The target was a PF06114 domain protein from Selenomonadaceae.

Target sequence: MDIREIVSTLVAKYNTRNPFEIAEYRNIEIIHNELKSVLGYYTKYHRVQSIILNSDLPEHLESFVCAHELGHAICHPDINVQWLCEGTFYSKGKFERQANIFAVELLLPDDLLRVYPECTVYQLARSAGVPEEFVELKSV

Starting nanobody sequence, numbered sequentially along the chain: QLQLVESGGGLVQAGGSMRLSCAASGSVSFYRMGWHRQAPGKQRELVAAIIFDITKYDDSVKGRFTISRDNTKNTVYLQMNSLKVEDTAVYYCARLVLGENAKLYWGQGTQVTVSS

Predicted starting complex, target first:
């Protein structure tokens, strides 16, 4: 699965990198709810795709968490994230990594890095709302 | 369809200040927003750009102009101080999605005239 190509195709089709706008165009519902310790999750029930965001989510993380769950909606639409958390360590790791790569590629495009060579990749990631620990997911 | 509407232009004396506004019909988040200007008989040139919190300015306006945005109002601003006669131009708001097939969208422009 080429996540980079999937992101490129979505951006070309919808002419946006805003994950909330892409979700809207894809008819993926975005719901804010009180969640205990999770930042968000993706679910699909009777063909209705939903992204649930923690209503207590810090504003600076909202875009990344939305983009991460959108990654699930686009890349693994039929995988129940709750089931993966409970049952399968390896499968959870792979799908979570793919969703993180999706979010990083969407929010931190190569063109941003190329146009602003005076900025470090970490400065650009901070500005785009990408947590520093995920910067290494940018392909070299 | 995306609409970009500039306002705030007009006549100002040299040394004066003016603020331009660009109201977008859609989000300005996740886009490179910019101000370009075109003086009579000249090509349109980039004046200032902003993406996230990262700004870029043409050398001729650095220190005098400041680009900013308000994501909740889908509005981009250009604060112009210490205006010079050579700043006289039509100023255009622009929105760009970064990527291989980048497409630049333009507003209709607002006239800025700086008199001596």
């Amino acid at each position: 699965m080429d996540i980079r190509e999937i992101v490129s195709t979505l951006v070309a089709k919808y002419n946006t990198r805003n994950p909330f706008e892409i979700a809207e165009y894809r008819n993926i519902e975005i719901i804010h709810n009180e969640l205990k310790s999770v930042l968000g999750y993706y679910t699909k029930y009777h063909r209705v795709q939903s992204i649930i965001l923690n209503s207590d989510l810090p504003e600076h993380l909202e875009s990344f968490v939305c983009a991460h769950e959108l990654g699930h909606a686009i890349c693994h639409p039929d995988i129940n994230v709750q089931w993966l958390c409970e049952g399968t360590f390896y499968s959870k790791g792979k799908f979570e990594r793919q969703a993180n790569i999706f979010a990083v590629e969407l929010l931190l495009p190569d063109d941003l890095l190329r146009v602003y060579p005076e900025c470090t990749v970490y400065q650009l990631a901070r500005s785009a709302g990408v947590p520093e620990e995920f910067v290494e997911l940018k392909s070299v | 369809q995306l609409q970009l509407v500039e306002s705030g232009g007009g006549l100002v004396q040299a040394g004066g200040s003016m603020r331009l506004s660009c109201a977008a019909s859609g989000s300005v988040s996740f886009y490179r927003m910019g101000w370009h200007r075109q003086a009579p008989g000249k090509q349109r040139e980039l004046v200032a750009a902003i993406i996230f919190d990262i700004t870029k300015y043409d050398d001729s306006v650095k220190g005098r102009f400041t680009i900013s945005r308000d994501n909740t109002k889908n509005t981009v601003y250009l604060q112009m101080n210490s205006l010079k006669v050579e700043d006289t131009a039509v100023y255009y708001c622009a929105r760009l999605v970064l990527g291989e097939n980048a497409k630049l969208y333009w507003g209709q422009g607002t006239q800025v005239t700086v008199s001596s």

All structures and binding outcomes described here were computed rather than measured.

## Arg32 to Tyr

When Arg32 to Tyr was introduced in the binder's CDR1, the predicted complex was weaker. The arginine had only grazed target Tyr116, whereas the tyrosine lay against both Val115 and Tyr116. The added contact did not explain the decline, and the starting design remained the running best.

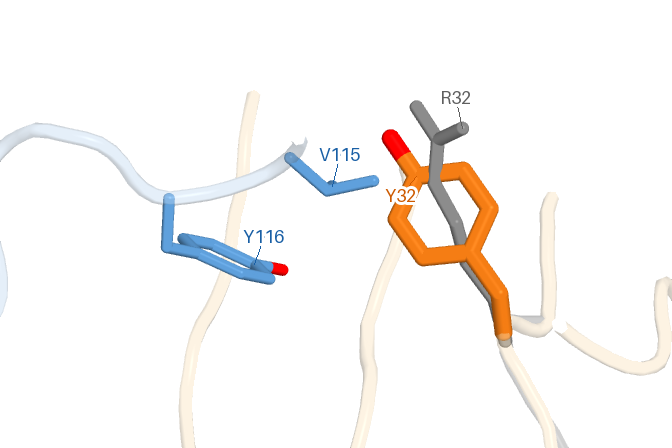
Arg32 to Tyr near target Val115 and Tyr116, with the old side chain in gray, the new one in orange and target residues in blue. Each close-up shows one of several predicted models, with close polar atoms joined by dashes; the description keeps to bonds found in a majority of the models.

## Ile54 to Leu

With Ile54 to Leu in CDR2, predicted binding improved. Leucine kept the contacts with target Tyr116, Leu124 and Ser127, and its backbone gained a hydrogen bond to Tyr116. Nearby, binder Asp53 came against target Ser127, and binder Lys56 against target Val115. Moving the side-chain branch away from the backbone may have let the loop settle closer. The edit was carried forward.

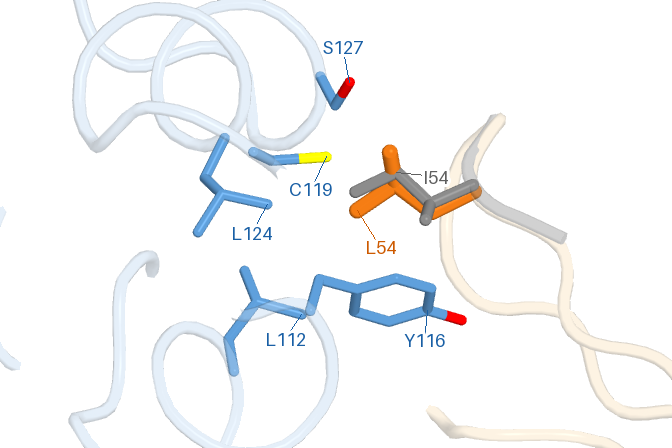
Ile54 to Leu among target Leu112, Tyr116, Cys119, Leu124 and Ser127.

## Leu98 to Trp

The Leu98 to Trp variant looked like a worse binder than the running best in the models. This CDR3 residue retained its backbone hydrogen bond to target Arg17 and its contacts with Asp111 and Leu112, but exchanged Pro109 for Val115. The bulky indole probably fitted less well beside Pro109, and leucine was kept.

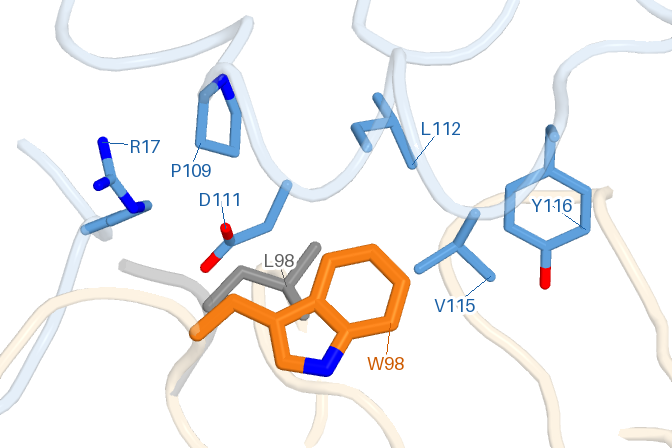
Leu98 to Trp with target Arg17, Pro109, Asp111, Leu112, Val115 and Tyr116.

## Tyr105 to Val

With Tyr105 to Val swapped into CDR3, the nanobody ended up a far weaker predicted binder. The tyrosine had formed a hydrogen bond with target Asn15, which a short, nonpolar valine side chain could not supply. The variant could not be placed reliably on the target, so that explanation remained an inference. The edit was dropped.

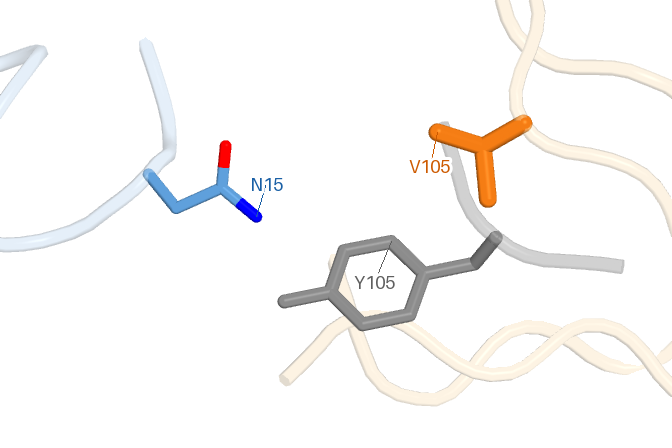
Tyr105 to Val beside target Asn15.

## Arg95 to Gln

Predicted affinity for Arg95 to Gln was severely compromised. This CDR3 arginine had made only marginal contact with target Asn15, yet no dependable complex emerged without it. Its contacts did not account for so large a loss, although it may have supported the shape of the loop. Arginine stayed.

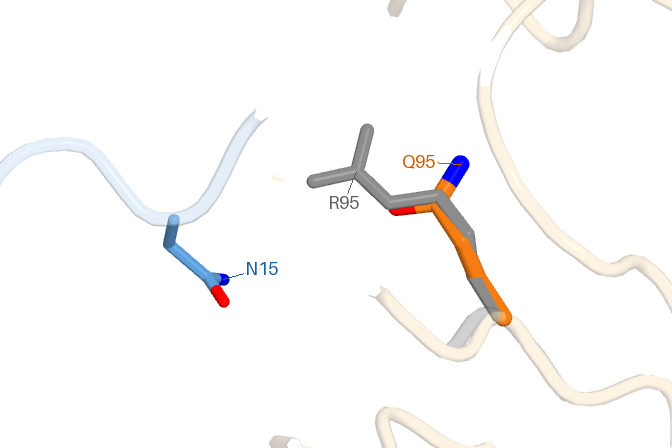
Arg95 to Gln beside target Asn15.

## Phe52 to Tyr

When Phe52 to Tyr was introduced in CDR2, the modelled complex was tighter. The ring still rested on target Leu112, Ser127 and Ala128, and the new hydroxyl formed a hydrogen bond to the backbone of target Leu107. The gain probably came from adding a polar anchor without giving up the aromatic packing. This variant became the running best.

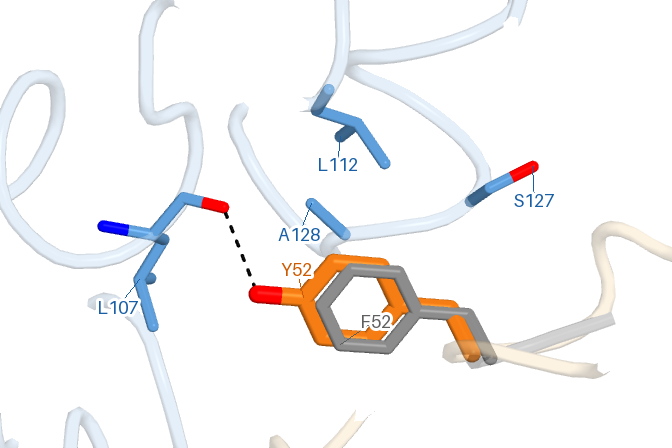
Phe52 to Tyr among target Leu107, Leu112, Ser127 and Ala128.

## Val28 to Ile and Arg32 to Tyr

With Val28 to Ile and Arg32 to Tyr together in CDR1, predicted binding improved. Neither valine nor isoleucine at position 28 made lasting contact with the target. Tyr32 packed against target Val115, which the arginine had only brushed.

Arg32 to Tyr alone had been unfavorable in the starting design, so the difference could have reflected Ile28, the intervening CDR2 edits or a combination. Neither edit could be credited separately, and both were carried forward.

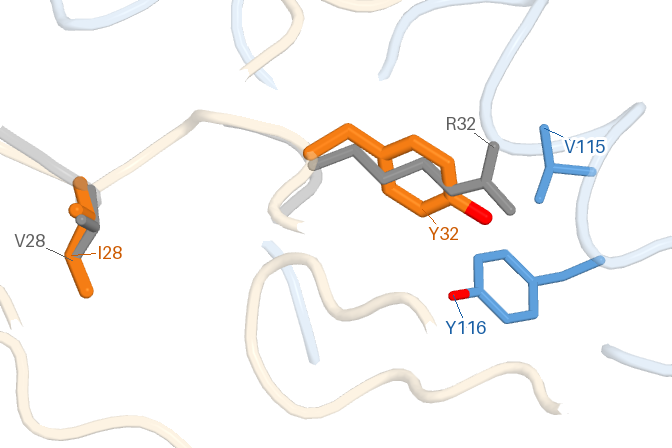
Arg32 to Tyr and Val28 to Ile, shown with target Val115 and Tyr116.

## Gly99 to Ser

In the predictions, the Gly99 to Ser variant looked like neither a better nor a worse binder than the running best. Both residues formed a hydrogen bond to target Asp111 through the CDR3 backbone. A small side chain was apparently tolerated without adding anything useful, and glycine was retained.

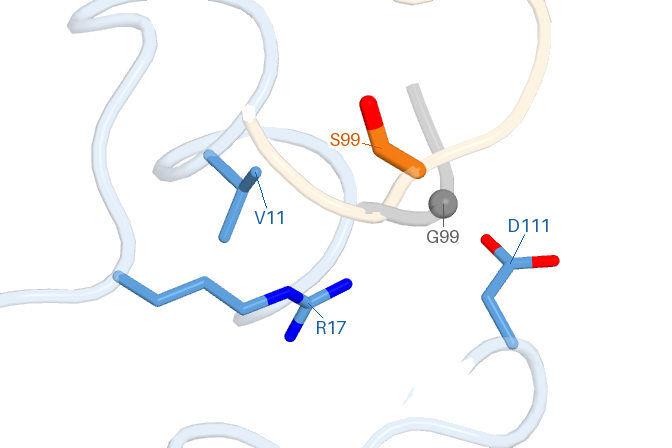
Gly99 to Ser near target Val11, Arg17 and Asp111.

## Phe30 to Ser

Swapping in Phe30 to Ser left a much weaker predicted binder. The CDR1 phenylalanine had nestled against target Arg17, Asn18, Pro19, Ser63 and Leu107, while serine reached only Asn18. A small polar group probably left most of this surface uncovered, and the running best kept phenylalanine.

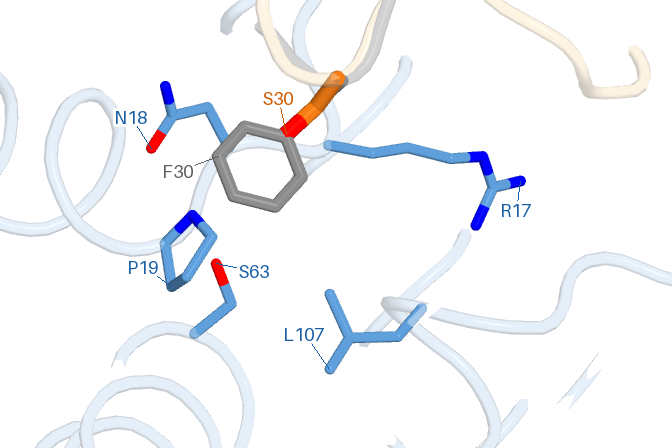
Phe30 to Ser among target Arg17, Asn18, Pro19, Ser63 and Leu107.

## Tyr31 to Lys

Computed affinity for Tyr31 to Lys fell sharply. The CDR1 tyrosine had lain against target Thr16 and formed hydrogen bonds with Thr16 and Glu21. Although lysine could in principle pair with the glutamate, the variant had no well-defined binding position. The rigid ring may have been needed to hold a polar group in place. The edit was not kept.

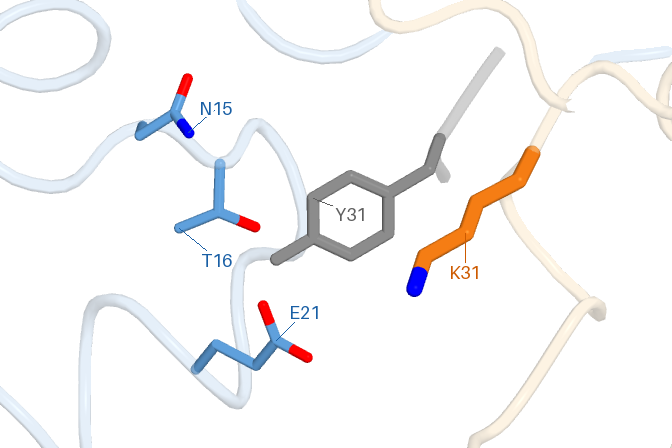
Tyr31 to Lys near target Asn15, Thr16 and Glu21.

## Phe30 to Arg

When Phe30 to Arg was introduced, the predicted complex was far weaker. No reliable arrangement replaced the ring's packing against target Arg17, Asn18, Pro19, Ser63 and Leu107. Arginine offered the size that serine lacked, but its charge was probably ill suited to a partly nonpolar site bordered by a target arginine. The running best was unchanged.

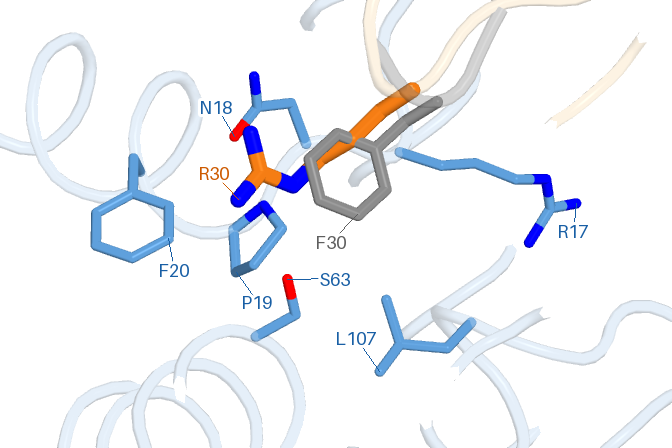
Phe30 to Arg, laid onto the earlier design's pose, with target Arg17, Asn18, Pro19, Phe20, Ser63 and Leu107.

## Leu54 to Ile

With Leu54 to Ile, a return to the starting residue, predicted binding suffered greatly. Leucine had contacted target Leu112, Tyr116, Leu124 and Ser127, with its backbone hydrogen-bonded to Tyr116. The isoleucine variant gave no trustworthy complex. This agreed with the earlier preference for leucine, though the contacts did not explain why isoleucine had supported a defined complex in the starting design but not here. Leucine was kept.

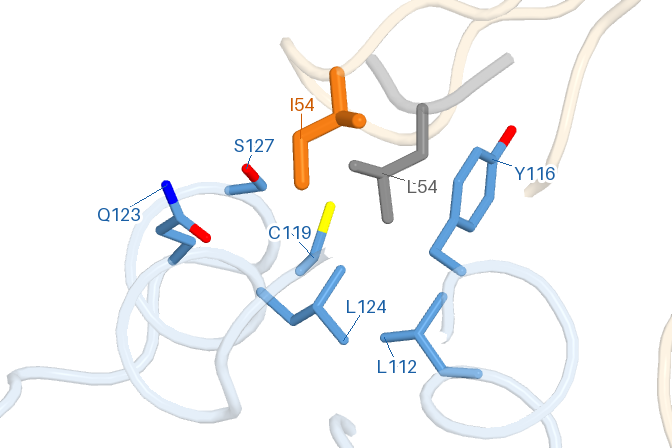
Leu54 to Ile among target Leu112, Tyr116, Cys119, Gln123, Leu124 and Ser127.

## Ile51 to Trp and Tyr105 to Asn

The variant combining Ile51 to Trp and Tyr105 to Asn looked like a far worse binder than the running best when modelled. In CDR2, Ile51 had only skimmed target Leu112 and Tyr116, whereas tryptophan pressed against these and against Leu124 and Ala128. Binder position 105 made slight contact with target Asn15 both before and after.

Elsewhere, binder Phe30 gained target Phe20 but lost Arg17, binder Leu54 reached target Cys119, and binder Arg95 formed a hydrogen bond to the backbone of target Asn15. Binder Tyr52 lost both its hydrogen bond to target Leu107 and its contact with Leu112. Tryptophan may have crowded its neighbor, but replacing Tyr105 had also been costly earlier, so the loss could not be assigned to either edit. Both were dropped.

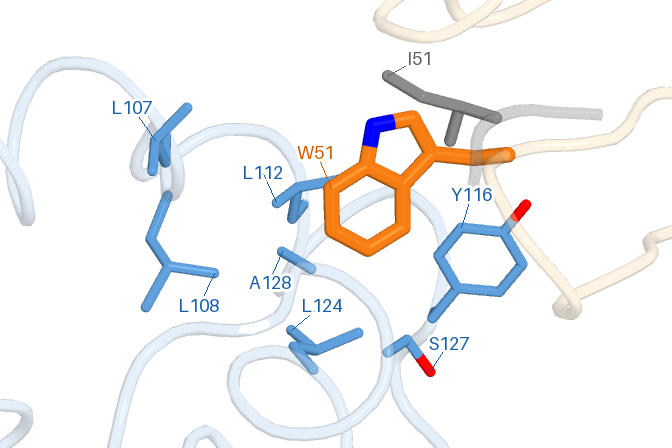
Ile51 to Trp among target Leu107, Leu108, Leu112, Tyr116, Leu124, Ser127 and Ala128.

## Tyr32 to Phe and Leu54 to Met

With Tyr32 to Phe and Leu54 to Met swapped in, the nanobody ended up a much weaker binder by prediction. Tyr32 had rested on target Val115, and Leu54 on the patch around target Tyr116 and Leu124. The variant's placement was too uncertain to assign new contacts. The missing hydroxyl, the more flexible methionine or both could have been responsible, and neither edit was retained.

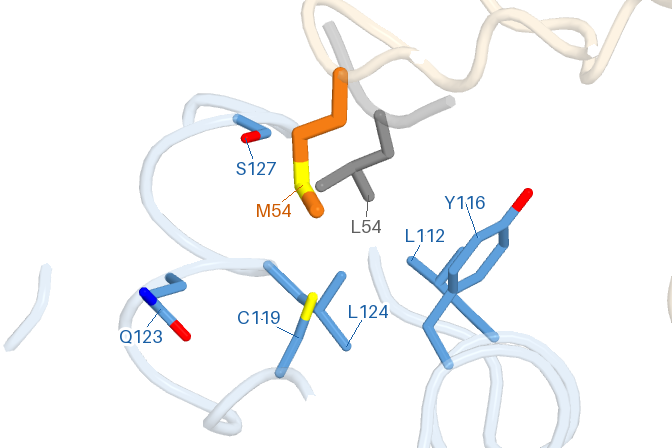
Leu54 to Met among target Leu112, Tyr116, Cys119, Gln123, Leu124 and Ser127.

## Phe30 to Ile

Expected affinity for Phe30 to Ile was heavily compromised, and no convincing bound structure was obtained. Isoleucine preserved nonpolar character but lacked the flat ring that had spanned target Pro19, Ser63, Leu107 and their neighbors. Together with the serine and arginine variants, this suggested that the site required shape as well as hydrophobicity. Phenylalanine again stayed.

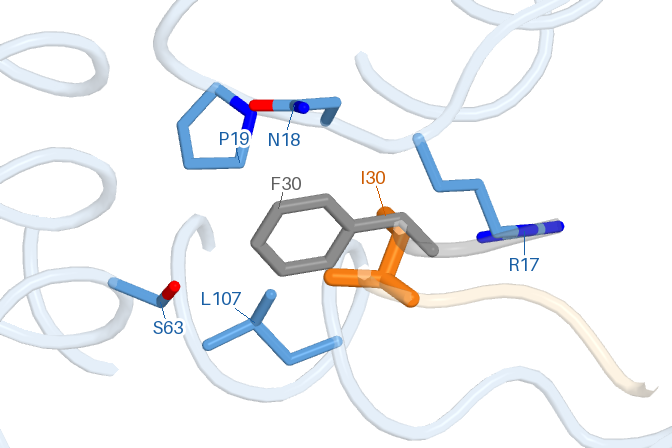
Phe30 to Ile among target Arg17, Asn18, Pro19, Ser63 and Leu107.

## Tyr32 to Pro

When Tyr32 to Pro was introduced, the computed complex was much weaker. The edit removed the ring that had lain against target Val115, and the binder's position became uncertain. Proline restricts the backbone and lacks an amide hydrogen, so it may also have distorted CDR1 next to Phe30 and Tyr31. Tyrosine was retained.

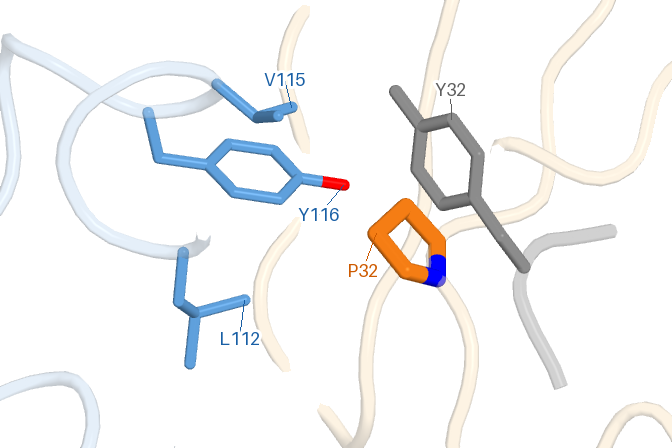
Tyr32 to Pro near target Leu112, Val115 and Tyr116.

## Lys56 to Phe

With Lys56 to Phe in CDR2, predicted binding suffered badly. Lysine had lain along target Val115 and Tyr116 and donated a hydrogen bond to the Val115 backbone. A phenyl ring could not donate that bond, a plausible cause of the loss, although no reliable complex was available to confirm it. The edit was dropped.

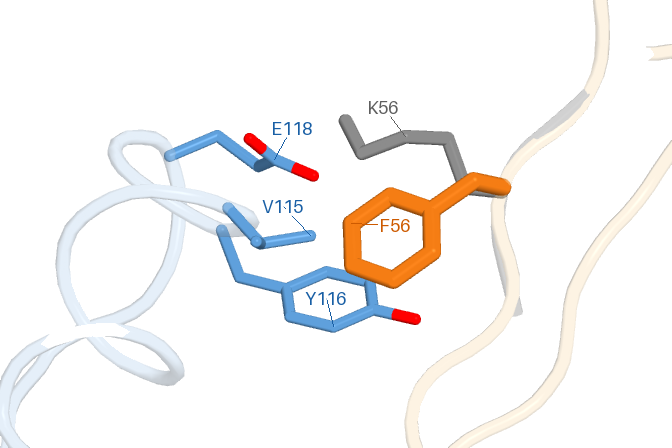
Lys56 to Phe, laid onto the earlier design's pose, with target Val115, Tyr116 and Glu118.

## Final design and target preferences

The best design overall carried Val28 to Ile, Arg32 to Tyr, Phe52 to Tyr and Ile54 to Leu. It was predicted to bind far better than the starting design, and its interface was modelled with confidence.

Final sequence: QLQLVESGGGLVQAGGSMRLSCAASGSISFYYMGWHRQAPGKQRELVAAIIYDLTKYDDSVKGRFTISRDNTKNTVYLQMNSLKVEDTAVYYCARLVLGENAKLYWGQGTQVTVSS

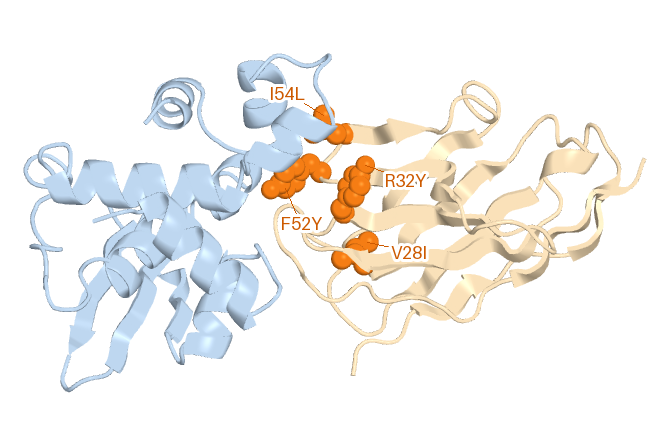
The whole final complex, with the target in pale blue, the binder in pale orange and side chains that differ from the start as orange spheres.

In CDR1, the predictions favored aromatic residues: Phe30 against target Pro19 and Leu107, and Tyr31 hydrogen-bonded to target Thr16 and Glu21. Binder Tyr32, on target Val115, was favored only alongside Ile28 and the CDR2 edits.

In CDR2, they favored nonpolar packing on the target's helices, secured by hydrogen bonds. This meant a hydroxyl-bearing ring at position 52 to reach the target Leu107 backbone, leucine at 54, and a long donor such as lysine at 56, with Asp53 bonded to target Ser127. In CDR3, Val97 and Leu98 supplied aliphatic packing, while glycine or serine at 99 bonded to target Asp111 through the backbone.

The predictions argued against small, charged or branched aliphatic residues at binder position 30, lysine at 31, proline at 32, isoleucine at 54, and large rings at 56 or 98. They also favored keeping Arg95 and Tyr105 despite their limited contact with the target.